The target was a DUF922 domain-containing protein from Alphaproteobacteria.

Target sequence: MKVAETIPKPAMKTFTVKGKTIVEVFNALEKHKWWGRYRSNESARWTGSGKMMNRISVTAKPVIYLPVWANYKSVNKPSQKSWDKMLKALKKHEEHHHTIFTEEVAAWKKEMEADGDQSKSDVEAAWKAFKKNTQKAQDDYDKRTNHGEKEGVVLEQP

Starting minibinder: QSFFDFAEYKPKTLEEYKEFLKKGVKEGLSKITLEILSGYNFDFESEEEKKEAKEIFDSVLKEQ

Modelled complex:
Amino acid sequence: MKVAETIPKPAMKTFTVKGKTIVEVFNALEKHKWWGRYRSNESARWTGSGKMMNRISVTAKPVIYLPVWANYKSVNKPSQKSWDKMLKALKKHEEHHHTIFTEEVAAWKKEMEADGDQSKSDVEAAWKAFKKNTQKAQDDYDKRTNHGEKEGVVLEQP
Amino acid sequence: QSFFDFAEYKPKTLEEYKEFLKKGVKEGLSKITLEILSGYNFDFESEEEKKEAKEIFDSVLKEQ
């Protein structure tokens, strides 16, 4: 089985939160439900001869979402520094989700290429298992980091 | 000022990059936000262009 992968670097998207203080912007982030987000947006296609598949193409459109603080310039410097520290840690946390995804794709590619051609139904099942296992790896990372808090994804009150 | 989507804008030249940075500063984006958006939204091909982009970034952010 031949597997080709096309995984670009993530697109960056932003959303705006408002608050005149660290406490207010913290509350805005909590109301948003997530402070940052990674979405891999993966898909796959397979082709073959007759009933047997011999090629898989994996593509992704990965996206990272990060917050922008609308009032950043109008707050005191200690609050700006607290936000900056959090944002740096959050960026790294979301980038690690991308690293996990690319490593899962690479491992799956090796696994599928070690096998011979497979039926369409077997490839479909393997793809579904890959997505489930990848989601578990992503969830386990968030669990062991407490959604990044252990990596510095926190807003410290100055 | 009119709404501008900094995350969707993809400058293709160093001149467009400089204007992107100036607009971001004027609209109150932090240096770190501009670093992040710069790193994700365009990728200059040559080492010479990368060096010039860094010099432009440092110059625009230093003038704040």
């Amino acid at each position: 089985m031949k597997v080709a992968e096309t995984i670009p670097k993530p697109a960056m998207k932003t959303f705006t939160v408002k608050g005149k203080t660290i406490v207010e912007v913290f509350n805005a982030l909590e109301k948003h439900k997530w402070w940052g987000r990674y979405r891999s947006n993966e898909s796959a296609r397979w082709t073959g001869s007759g009933k047997m598949m011999n090629r898989i193409s994996v593509t992704a459109k990965p996206v990272i979402y990060l917050p922008v603080w609308a009032n950043y310039k109008s707050v005191n410097k200690p609050s700006q520094k607290s936000w900056d520290k959090m944002l740096k840690a959050l960026k790294k946390h979301e980038e690690h989700h991308h690293t996990i995804f690319t490593e899962e794709v690479a491992a799956w590619k090796k696994e599928m290429e070690a096998d011979g051609d497979q039926s369409k139904s077997d490839v479909e099942a393997a793809w579904k298992a890959f997505k489930k296992n990848t989601q578990k790896a992503q969830d386990d990372y968030d669990k062991r980091t407490n959604h990044g808090e252990k990596e510095g994804v926190v807003l410290e009150q100055p | 000022q009119s709404f501008f989507d900094f995350a969707e804008y993809k400058p293709k030249t160093l001149e467009e990059y400089k204007e992107f940075l100036k607009k971001g500063v004027k609209e109150g984006l932090s240096k770190i936000t501009l670093e992040i958006l710069s790193g994700y939204n365009f990728d200059f091909e040559s080492e010479e262009e990368k060096k010039e982009a860094k010099e432009i970034f440092d110059s625009v952010l230093k003038e704040q």

All structures and outcomes here were computed, and no affinity was measured.

Applied to the starting design, Gly39→Glu was predicted to favor binding greatly. The glycine, in the binder's third helix, had offered only a backbone hydrogen bond to target Lys9. Glutamate formed a salt bridge with target Lys91, apparently outweighing the like charge of nearby Glu95. This candidate became the template.

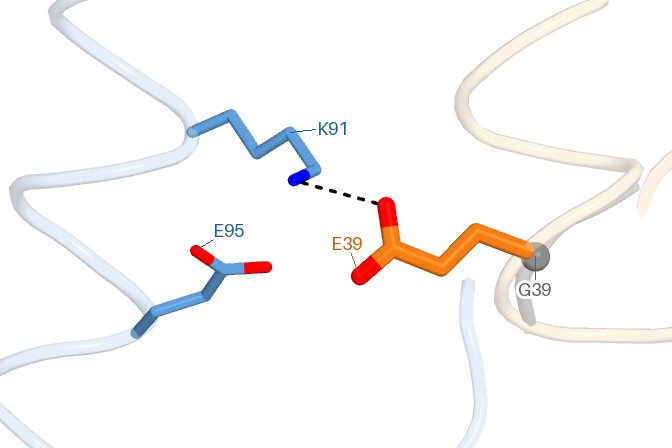
Gly39→Glu beside target Lys91 and Glu95, with the old side chain gray, the new one orange and target residues blue. Dashes in these pictures mark polar contacts in a single prediction; only those that persist from model to model count as bonds in the text.

With Ala7→Arg, Ile32→Asn and Tyr40→His installed, the model indicated a far inferior binder, which could not be placed reliably. In the template's first helix, Ala7 lay against target Lys13. In the third, Ile32 rested on target Asp84, Leu87 and Lys88, while Tyr40 covered Pro10, Met12, Ile64 and Glu95, hydrogen-bonding to the last. Polar replacements probably suited this packing poorly, though no single mutation could be blamed.

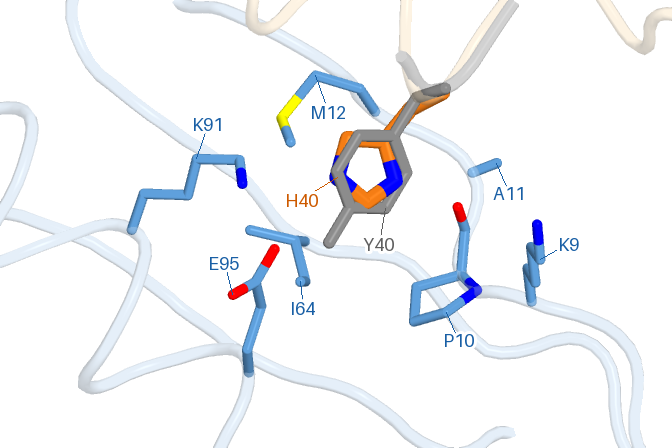
Tyr40→His among target Pro10, Met12, Ile64 and Glu95.

Together, Leu29→Ile, Thr33→Gln and Ile36→Leu made the binder stick much less tightly in the prediction, leaving its position uncertain. Binder Leu29 and Thr33 had only grazed the target, whereas Ile36 nestled among target Met12, Leu66, Leu87 and Lys91. Altered branching there may have spoiled the fit, but was not tested separately.

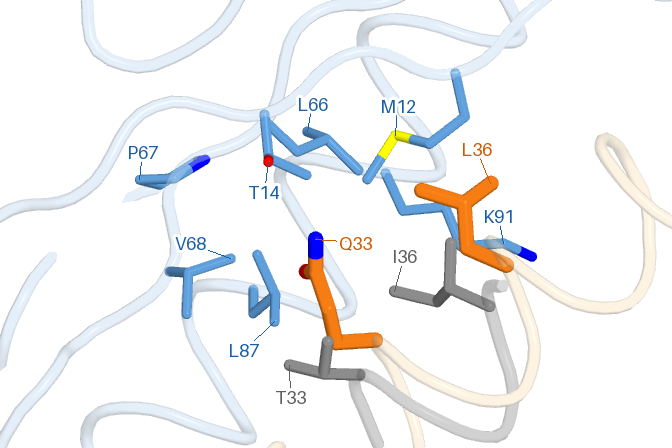
Ile36→Leu and Thr33→Gln near target Met12, Leu66, Val68 and Leu87.

On the next prediction, Leu37→Phe made binding weaker. The leucine, in the third helix, had just brushed target Met12 and Thr14, and the ring settled against both. However, binder Tyr40 stopped packing against target Glu95, so the local gain may have cost a more useful contact.

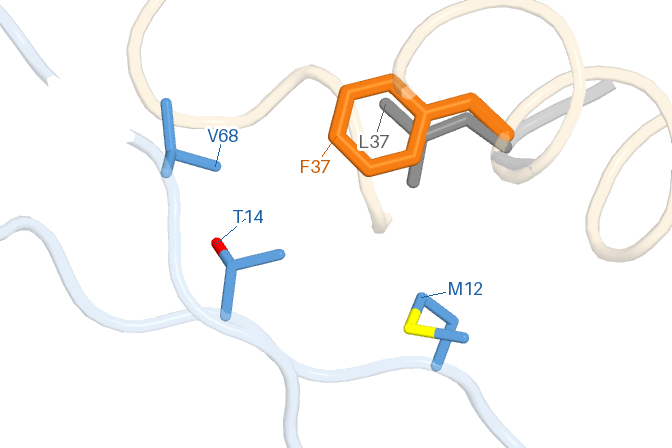
Leu37→Phe beside target Met12, Thr14 and Val68.

When Ile32→Asn was made alone, the binder was expected to bind worse. Asparagine kept contact with target Lys88 and hydrogen-bonded to the backbone of Asp84, but lost Leu87. The new bond seemingly could not repay the lost hydrophobic packing.

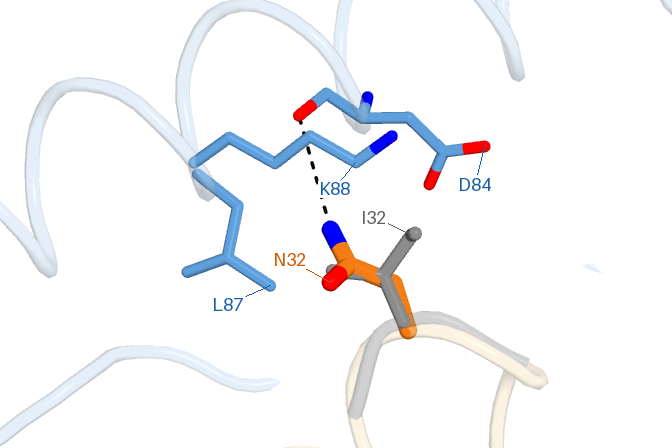
Ile32→Asn against target Asp84, Leu87 and Lys88.

Applied to the template, Asp43→Asn came out roughly binding-neutral in the model. This binder loop residue lost its packing and salt bridge with target Lys9, while binder Tyr40 picked up packing on that lysine. Either this compensated or the ion pair was worth little. The template kept Asp43.

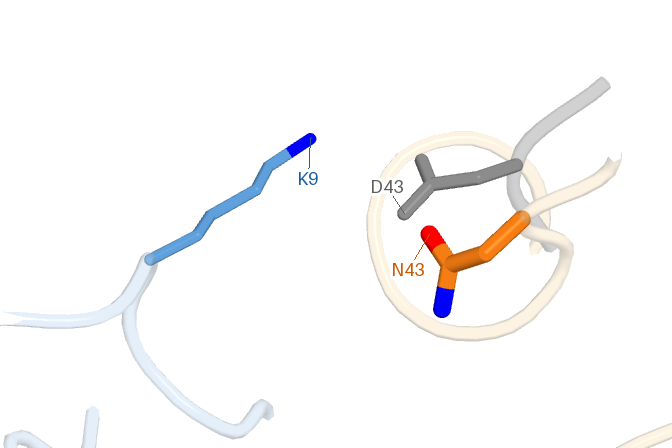
Asp43→Asn near target Lys9.

Carrying Leu37→Phe, Tyr40→Glu and Asn41→Lys, the next candidate was predicted to be far inferior, with no dependable docking. Binder Asn41 had scarcely reached target Met12. I would suspect position 40, where an acid replaced a well-packed ring beside target Glu95, although the combination could not establish that.

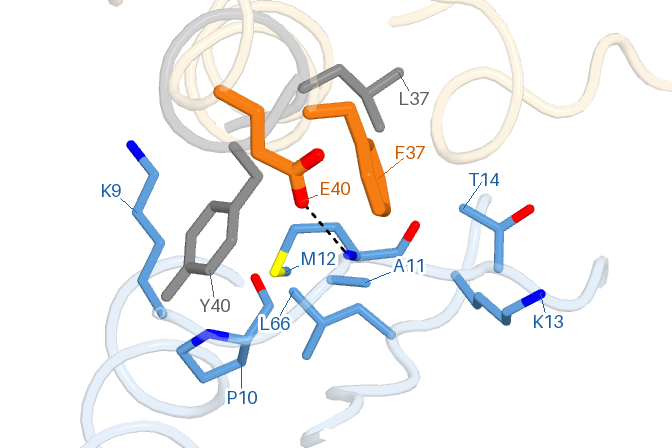
Tyr40→Glu and Leu37→Phe near target Lys9, Pro10, Met12 and Thr14.

Put simply, Ala7→Leu, Leu37→Asn and Gln64→Arg left the modelled binder sticking far less tightly, in no well-defined orientation. Binder Ala7 had touched target Lys13, Leu37 was marginal, and the terminal Gln64 had no persistent partner in the template. Such sparse contacts did not explain so large a loss.

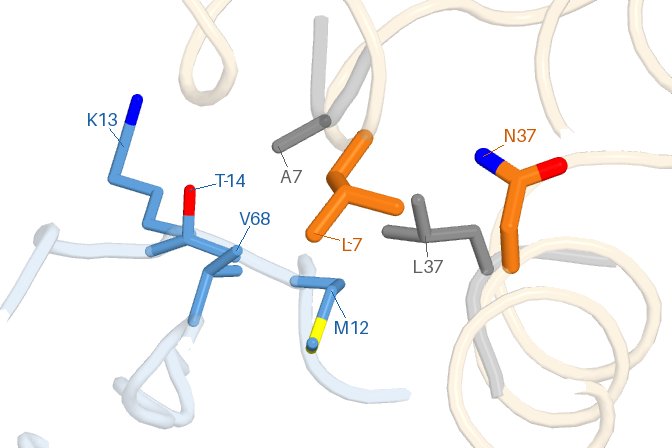
Ala7→Leu and Leu37→Asn along target Met12, Lys13 and Thr14.

By the calculation, Ile32→Asp made binding much weaker, and no trustworthy complex emerged. Like asparagine, aspartate removed hydrophobic surface from the patch around target Leu87. It also brought negative charge toward target Asp84, which plausibly explained the heavier penalty.

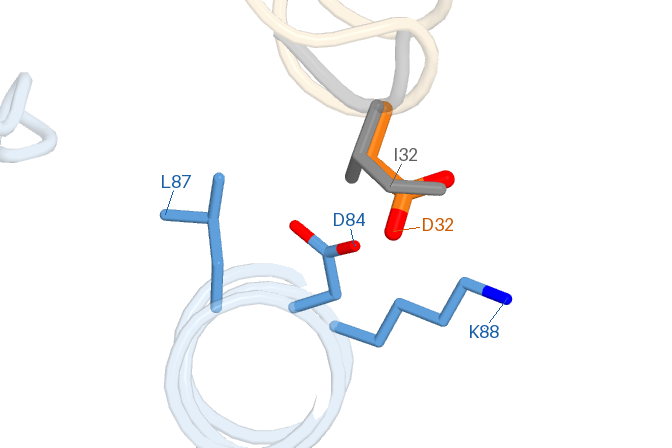
Ile32→Asp with target Asp84, Leu87 and Lys88.

Given Ile32→Phe, the binder was expected to bind far worse. The ring still met target Leu87 and Lys88 but not Asp84, and binder Asp43 lost its salt bridge to target Lys9. Hydrophobicity alone seemed insufficient, perhaps because the bulky ring shifted how the helix sat.

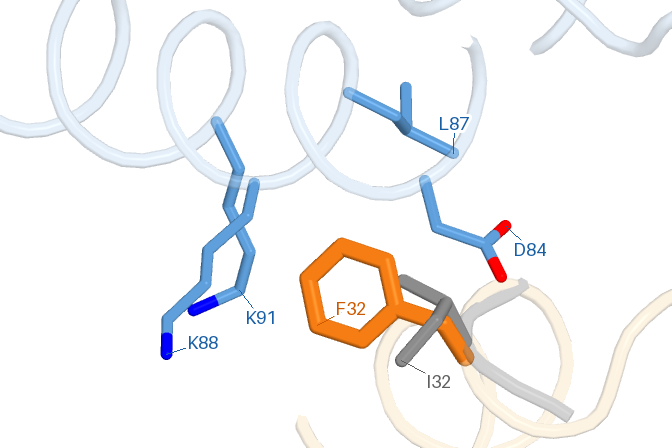
Ile32→Phe beside target Asp84, Leu87, Lys88 and Lys91.

Applied together, Glu8→Met, Tyr40→Asn and Asn41→His strongly disfavored binding in the model, which found no convincing arrangement. Methionine could not keep binder Glu8's salt bridge to target Lys13, and asparagine was presumably too small to cover Tyr40's patch. Their separate costs remained unknown.

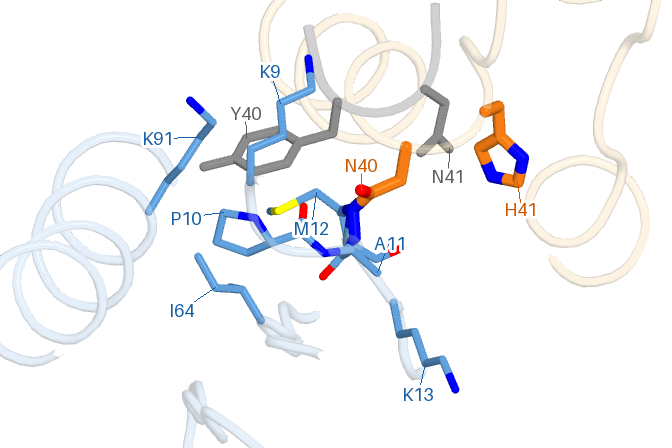
Tyr40→Asn and Asn41→His near target Pro10, Met12 and Ile64.

With Phe4→Lys, Ile32→Leu and Leu37→Phe installed, the prediction was for a superior binder, and this became the template. Leu32 preserved the contacts with target Asp84, Leu87 and Lys88, and Phe37 lay on target Met12 and Thr14. Lys4 only skimmed Thr14, where Phe4 had lacked any steady contact, but neighboring binder Phe3 now engaged target Thr16, Val68 and Ala70. The first helix may therefore have seated better. No mutation could take sole credit, and Leu37→Phe had been unfavorable alone.

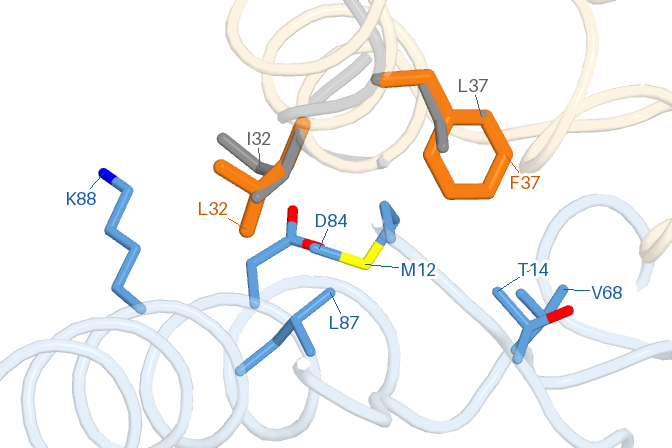
Ile32→Leu and Leu37→Phe with target Met12, Thr14, Asp84, Leu87 and Lys88.

In this new template, Ala7→Phe made the binder stick less tightly, as modelled. Alanine had fitted against the target strand at Met12, Lys13 and Thr14. The ring traded Lys13 for Val68, and binder Phe37 lost its contact with Met12, suggesting crowding where a methyl group had sufficed.

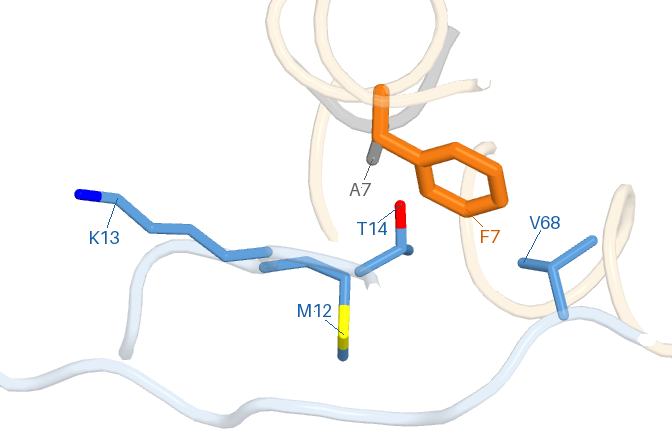
Ala7→Phe against target Met12, Lys13, Thr14 and Val68.

On the following prediction, Phe3→Leu made binding much weaker. The ring had spanned target Thr16, Val68 and Ala70, while leucine reached only Val68. This shallow-looking loss of reach proved costly, suggesting that the patch needed a broad side chain.

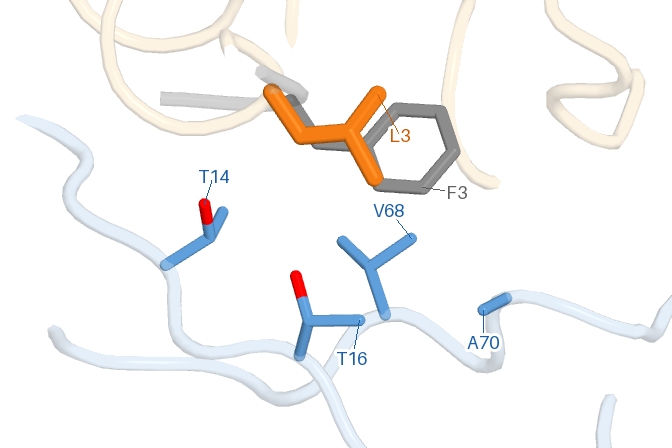
Phe3→Leu near target Thr16, Val68 and Ala70.

When Ser30→Asp, Phe37→Thr and Tyr40→Gln were made, the binder was expected to bind far worse, and its placement was unresolved. Binder Ser30, in a loop, had leaned on target Tyr72, and both rings had covered Met12. Stripping two aromatics from that methionine was a plausible cause, though the serine mutation could have contributed.

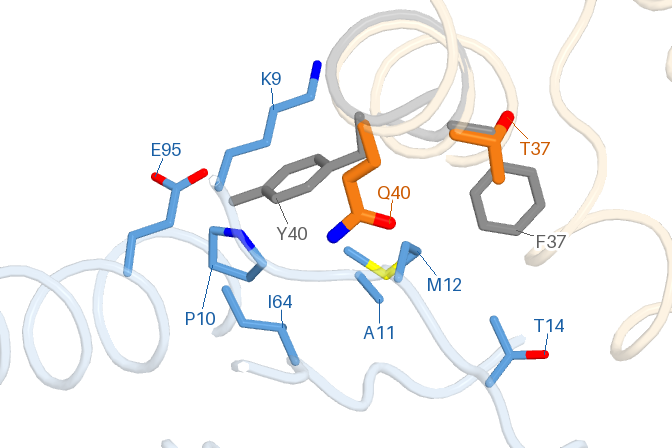
Tyr40→Gln and Phe37→Thr laid onto the template's pose, near target Pro10, Met12, Thr14 and Glu95.

Applied to the template, Tyr40→Phe was computed to disfavor binding sharply. Phenylalanine kept the backbone hydrogen bond to target Lys9 and the packing on Pro10, Met12 and Ile64, but lost both packing and hydrogen bonding with Glu95. Binder Ala7 also lost target Met12, and binder Ile36 lost target Leu66. Since only a hydroxyl had been removed, its bond to Glu95 probably helped hold the wider interface in register.

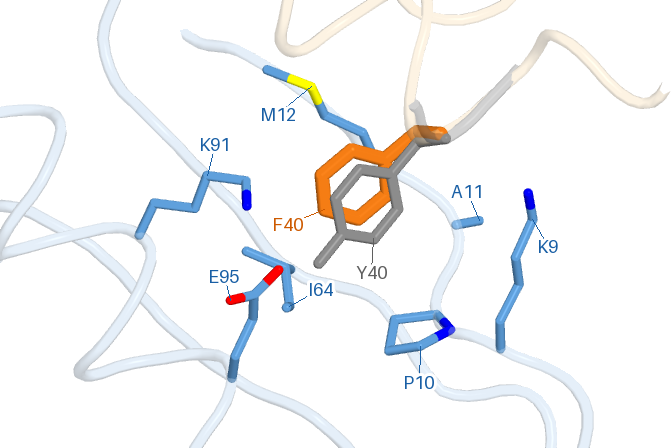
Tyr40→Phe among target Pro10, Met12, Ile64 and Glu95.

With Leu32→Glu, Ile36→Ser and Tyr40→Phe installed, the model gave a far inferior binder and no credible complex. Beyond removing the tyrosine hydroxyl, this brought an acid toward target Asp84 and left a small polar residue facing target Met12, Leu66 and Leu87. Each could have hurt.

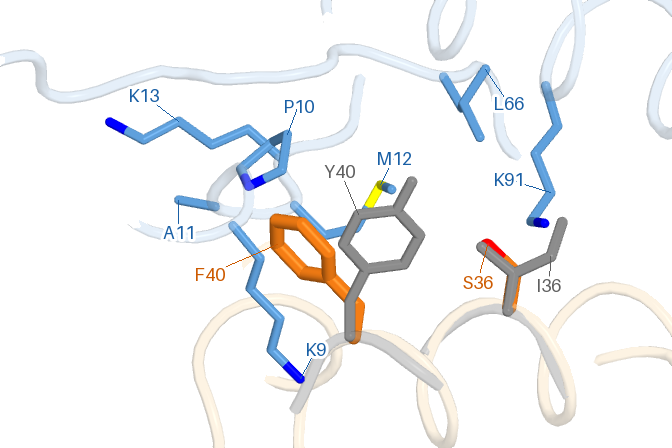
Tyr40→Phe and Ile36→Ser laid onto the template's pose, near target Pro10, Met12, Leu66 and Lys91.

The best design overall carried Phe4→Lys, Ile32→Leu, Leu37→Phe and Gly39→Glu. It had a confidently modelled interface and was predicted to bind far better than the starting design.

Final sequence: QSFKDFAEYKPKTLEEYKEFLKKGVKEGLSKLTLEIFSEYNFDFESEEEKKEAKEIFDSVLKEQ

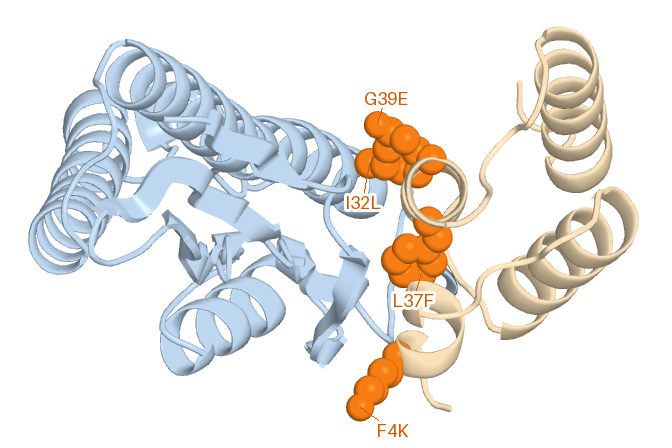
The whole final complex, with the target pale blue, the binder pale orange and side chains that differ from the start as orange spheres.

Against this target, the predictions favored a third helix presenting a medium aliphatic residue at 32 to target Leu87, glutamate at 39 to target Lys91, and tyrosine at 40, with its ring on target Pro10, Met12 and Ile64 and its hydroxyl available to Glu95. Binder Ile36 sat centrally in this hydrophobic surface, though it was never varied alone. In the first helix, they favored a broad ring at 3 across target Thr16, Val68 and Ala70, and a small residue at 7 against the target strand. Phenylalanine at binder position 37 belonged to an improvement only alongside Lys4 and Leu32, while the charge at 43 appeared dispensable. The predictions argued against polar, acidic or aromatic residues at 32, bulk at 7, a smaller side chain at 3, and giving up the tyrosine at 40, even for phenylalanine.